The target is a HicB-like antitoxin domain from the Patescibacteria group, and the binder is a nanobody, numbered sequentially along its chain.

Target sequence: MSKNVEYRIEYEIDKETAQVTATVPELNHVSSFGDSFAEAESNVKEAALGYLEMLAKTQHEVPKPAFQTEGTYLKLFIPKIA

Starting nanobody: EVQLVESGGGLVQPGGSLRLSCAASGSISNIKIGAWYRQAPGKGRELVAGIFSDGDTAYADSVKGRFTISRDNAKNTLYLQMNSLRPEDTAVYYCAFYILQSVTNGIALYWGQGTLVTVSS

The site on the target combines a helical face, running from E46 to T58, with neighboring strands and loops that include N28 to F33 and H60. All structures and effects on binding are computed, and none has been tested experimentally. Each step makes one change to the nanobody and compares it with the running best.

## Step 1: D56N

What happens when D56N removes a negative charge from CDR2? The change is predicted to be neutral and is not kept. Both side chains rest against target T58 and H60, so the charge seems unimportant. Nearby, binder D54 gains a hydrogen bond to target H60, while binder L47 loses touch with target K57.

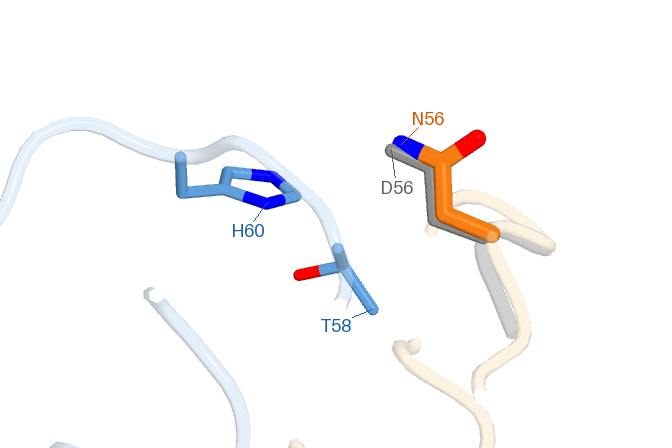
D56N beside target T58 and H60, with the old side chain gray, the new one orange and target residues blue. The close-ups each come from a single predicted structure, whose polar contacts are dashed; the text counts only contacts that most of the models share.

## Step 2: G106K

How does CDR3 respond to G106K? The modelled interface improves, and this becomes the running best. Glycine only grazes target H29 and S31. Lysine lies along target T23 and S31 and forms a salt bridge with target E12, so both its reach and its charge probably help.

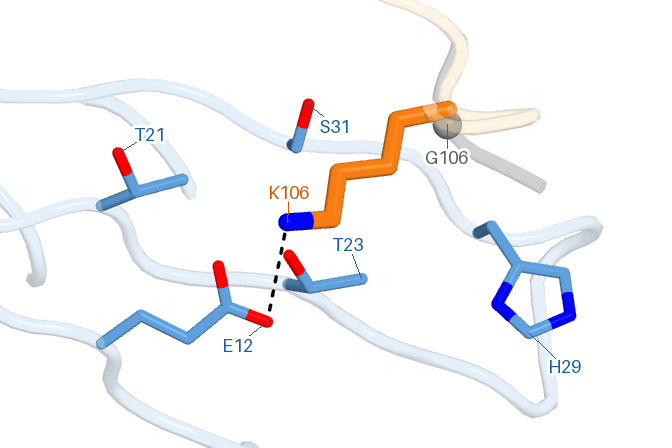
G106K with target E12, T21, T23, H29 and S31.

## Step 3: F52V

What comes of shrinking a CDR2 side chain with F52V? It is expected to enhance affinity and is carried forward. Phenylalanine contacts target M54, L55, T58 and H60, whereas valine keeps only T58 and H60. Binder L47 also loses target K57. Lost contacts do not explain a gain, though the ring may fit awkwardly here.

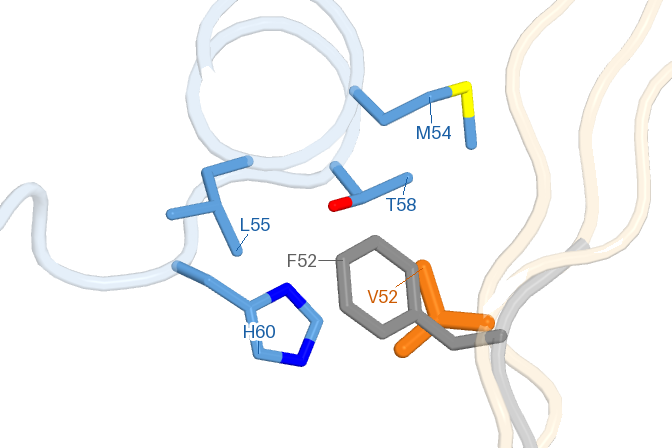
F52V with target M54, L55, T58 and H60.

## Step 4: Y98M

Can methionine stand in for a CDR3 tyrosine in Y98M? The variant scores below the running best. Tyrosine nestles against target A47, G50 and Y51 and hydrogen-bonds to the backbone of A47 and Y51. Methionine touches target V30, A47 and Y51 but lacks those bonds, a likely cause of the decline.

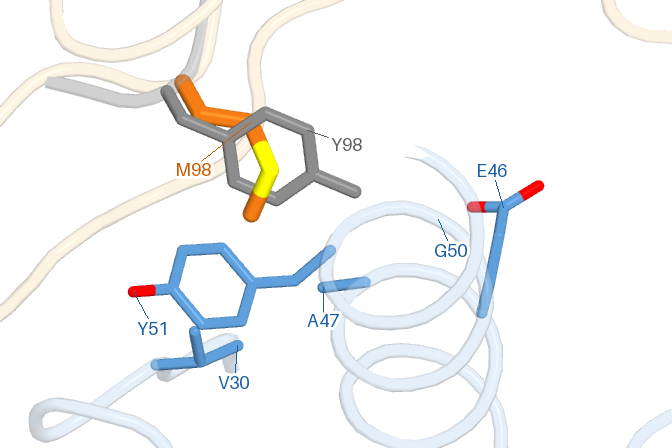
Y98M with target V30, E46, A47, G50 and Y51.

## Step 5: I33Y

What does I33Y, a larger side chain in CDR1, do? It is predicted to destabilize the complex and is dropped. Tyrosine meets the same target residues as isoleucine, Y51 and M54, while binder V52 loses contact with target H60. The added bulk may disturb its neighbor without gaining a partner.

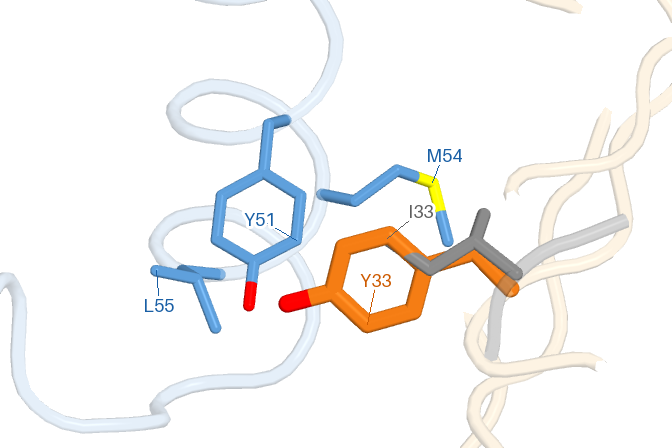
I33Y with target Y51, M54 and L55.

## Step 6: T57I

Does making CDR2 more hydrophobic with T57I matter? The variant scores level with the running best, so threonine stays. Either residue only brushes target T58, which presumably leaves little surface to bury.

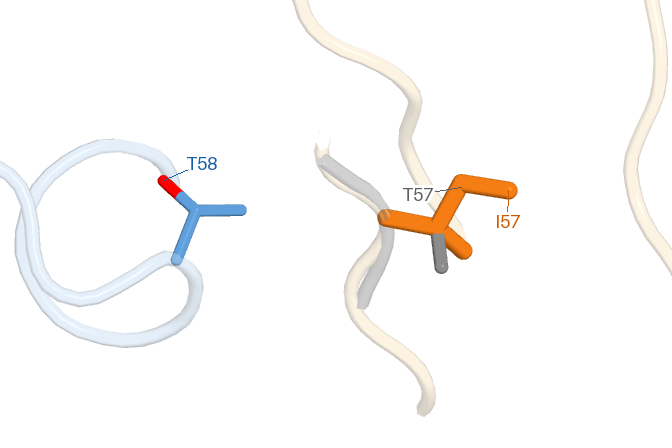
T57I beside target T58.

## Step 7: V52K

How does a positive charge in CDR2 fare with V52K? Predicted affinity is about the same, and valine stays. Lysine keeps target T58 and hydrogen-bonds to target Q59, while binder L47 and A58 pick up target K57 and M54, respectively. However, binder positions 52, 54 and 56 all lose target H60, so gains and losses may cancel.

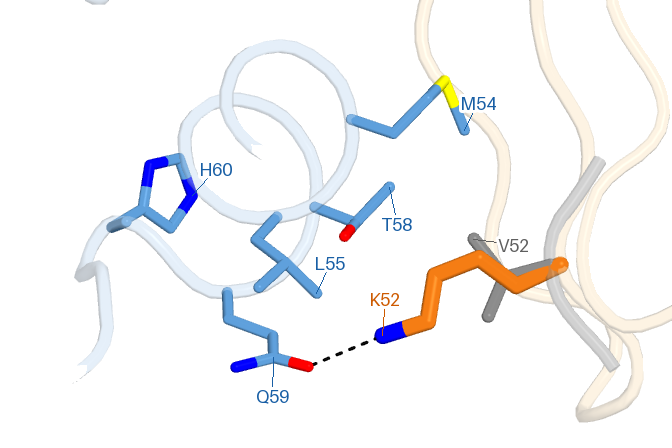
V52K with target M54, L55, T58, Q59 and H60.

## Step 8: K106R

Does K106R, one basic residue for another in CDR3, make a difference? It is predicted to be neutral, and lysine remains. Arginine preserves the salt bridge to target E12 and the contact with S31, adds target T21, and hydrogen-bonds to T23. The long, positive side chain they share seems to be what counts.

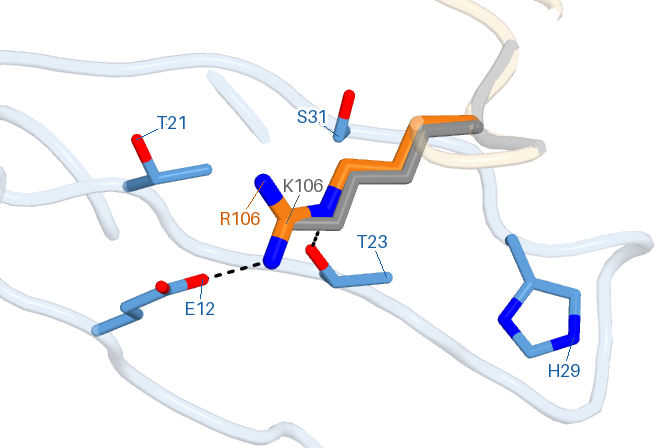
K106R with target E12, T21, T23, H29 and S31.

## Step 9: Y98D

What follows from placing an acid in CDR3 with Y98D? The variant scores far below the running best and is discarded. No reliable binding arrangement emerges, so its contacts are unknown. Aspartate is probably too short to replace tyrosine's packing and backbone bonds around target A47 and Y51, and burying its charge would be costly.

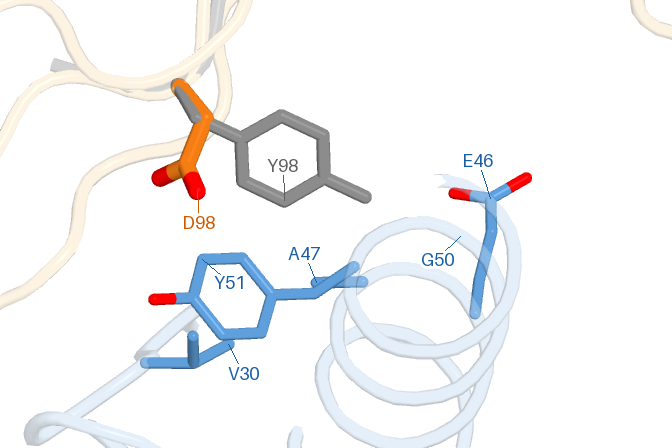
Y98D laid onto the earlier design's pose, with target V30, E46, A47, G50 and Y51.

## Step 10: L109D

How does L109D, further along CDR3, turn out? It is expected to reduce affinity sharply, so leucine stays. Leucine sits against target A47, while the aspartate variant cannot be placed with confidence. Putting a negative charge on this nonpolar spot, near target E46, is a plausible cause.

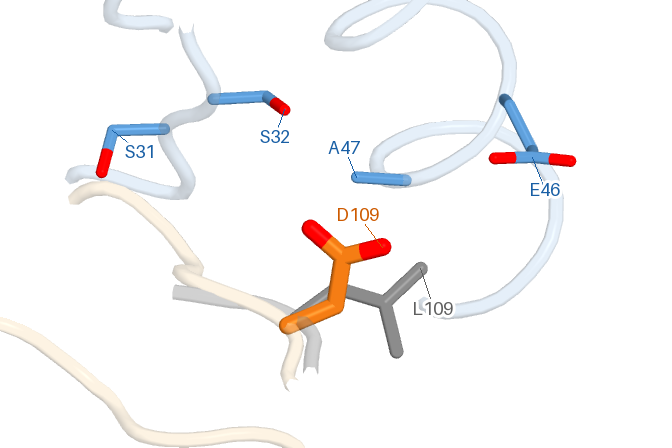
L109D laid onto the earlier design's pose, with target S31, S32, E46 and A47.

## Step 11: V52H

What does a polar ring bring to CDR2 in V52H? The modelled interface deteriorates, and the change is set aside. Histidine touches and hydrogen-bonds to target H60 but gives up valine's contact with target T58. Together with the phenylalanine result, this suggests that rings suit the position poorly.

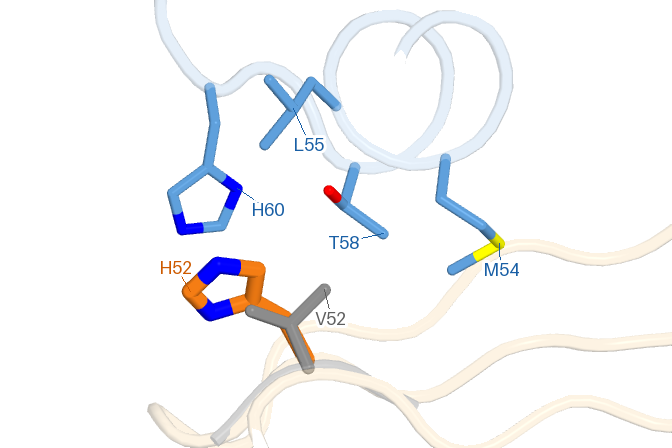
V52H with target M54, L55, T58 and H60.

## Step 12: V52I

And what of V52I, which adds a single carbon? The variant scores about the same as the running best, which keeps valine. Isoleucine retains target T58 and H60 and also reaches target M54, apparently to little effect.

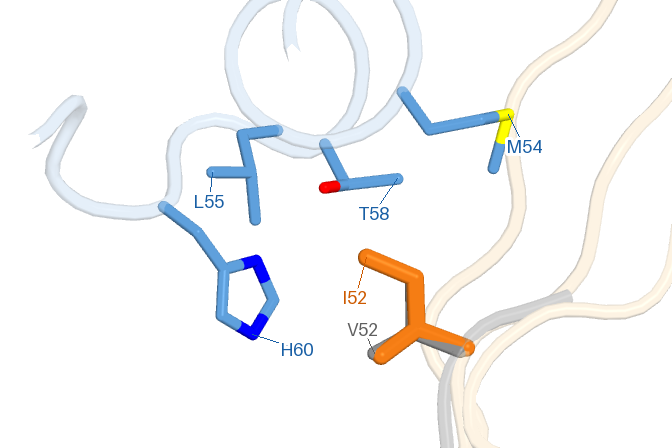
V52I with target M54, L55, T58 and H60.

## Step 13: A108F

What happens when A108F puts an aromatic ring in CDR3? The change is predicted to be beneficial and joins the running best. Alanine scarcely reaches target S31, whereas phenylalanine spreads across target S31, S32 and F33. The ring likely helps by covering strand surface that alanine leaves open.

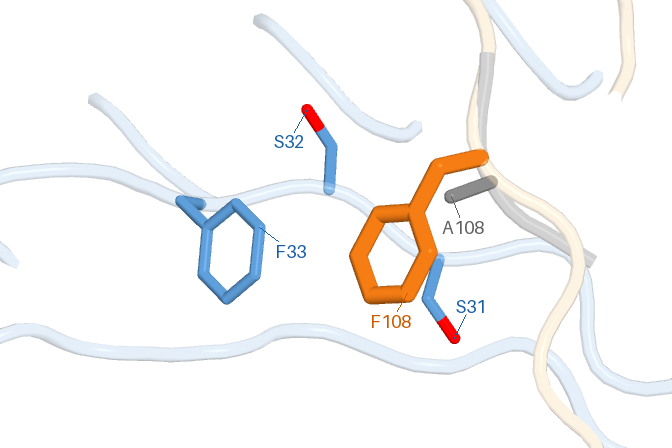
A108F with target S31, S32 and F33.

## Step 14: F108K

Can a flexible, charged side chain fill that place in F108K? It is predicted to be deleterious, so phenylalanine stays. Lysine only skims target S31 and F33, although binder Y98 gains contact with target G50. Length alone seems a poor substitute for a broad nonpolar face.

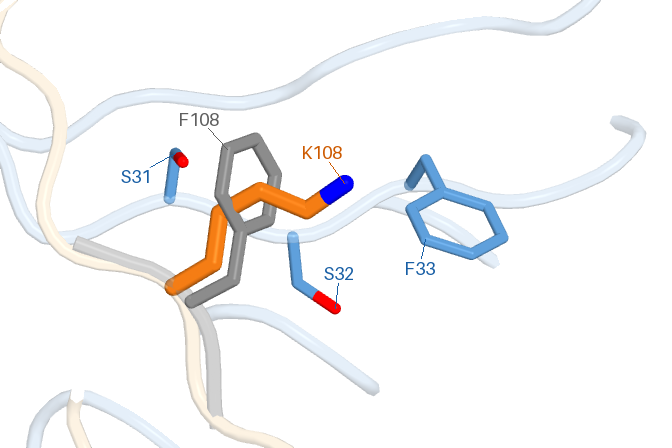
F108K with target S31, S32 and F33.

## Step 15: I107T

How does the more polar I107T affect CDR3? Expected affinity hardly moves, and isoleucine is retained. Both residues touch target V30 and form backbone-to-backbone hydrogen bonds with target H29 and S31, which may explain the tolerance. Threonine replaces packing against target N28 with a hydrogen bond to its backbone. Elsewhere, binder W111 loses target E46, binder K106 shifts from target T23 to T21, and binder Y98 gains target G50.

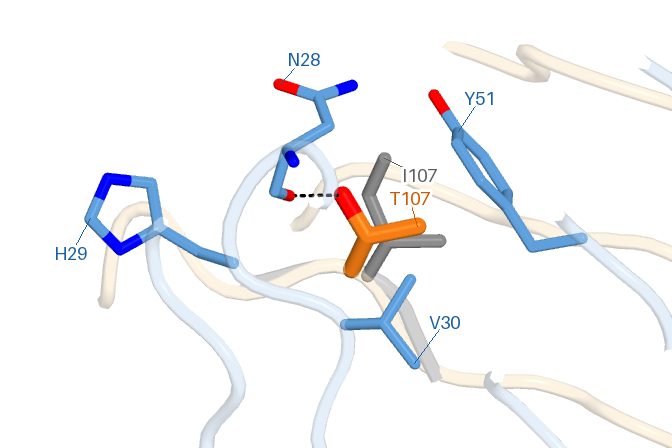
I107T with target N28, H29, V30 and Y51.

## Step 16: N105E

What does a negative charge in CDR3 do in N105E? It is predicted to be neutral and is not adopted. Asparagine and glutamate both make only glancing contact with target N28 and H29, so the position appears peripheral.

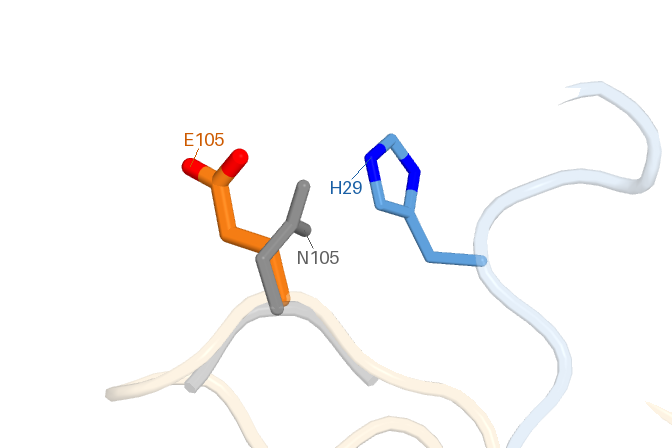
N105E beside target H29.

## The resulting design

The best design carries F52V+G106K+A108F. It scores far above the starting nanobody, and its interface is modelled with confidence.

Final nanobody: EVQLVESGGGLVQPGGSLRLSCAASGSISNIKIGAWYRQAPGKGRELVAGIVSDGDTAYADSVKGRFTISRDNAKNTLYLQMNSLRPEDTAVYYCAFYILQSVTNKIFLYWGQGTLVTVSS

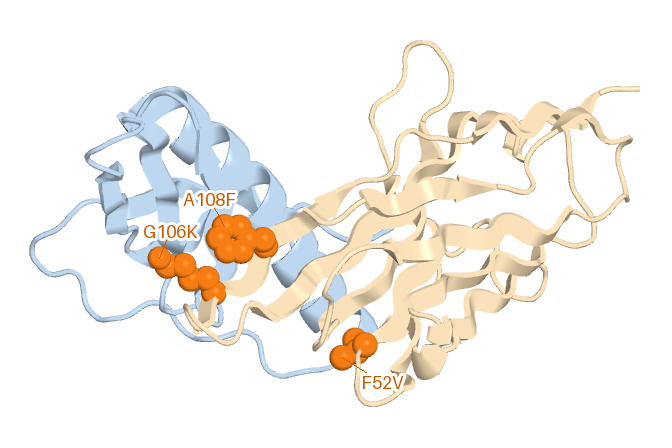
The whole final complex, with the target pale blue, the binder pale orange and side chains that differ from the start as orange spheres.

On the target's strands, the predictions favor a long, basic side chain at binder position 106 to pair with target E12, and an aromatic one at 108 to cover target S31 to F33. Between them, the backbone of 107 bonds to target H29 and S31 with either isoleucine or threonine.

On the helical face, they favor binder Y98 for its packing and hydrogen bonds at target A47 and Y51, L109 against target A47, and I33 against target Y51 and M54. Binder 52, beside target T58 and H60, does well with valine or isoleucine and tolerates lysine. The tested changes at binder 56, 57 and 105 matter little.

Above all, the predictions argue against aspartate at binder 98 or 109. They also disfavor methionine at 98, tyrosine at 33, aromatic rings at 52 and lysine at 108.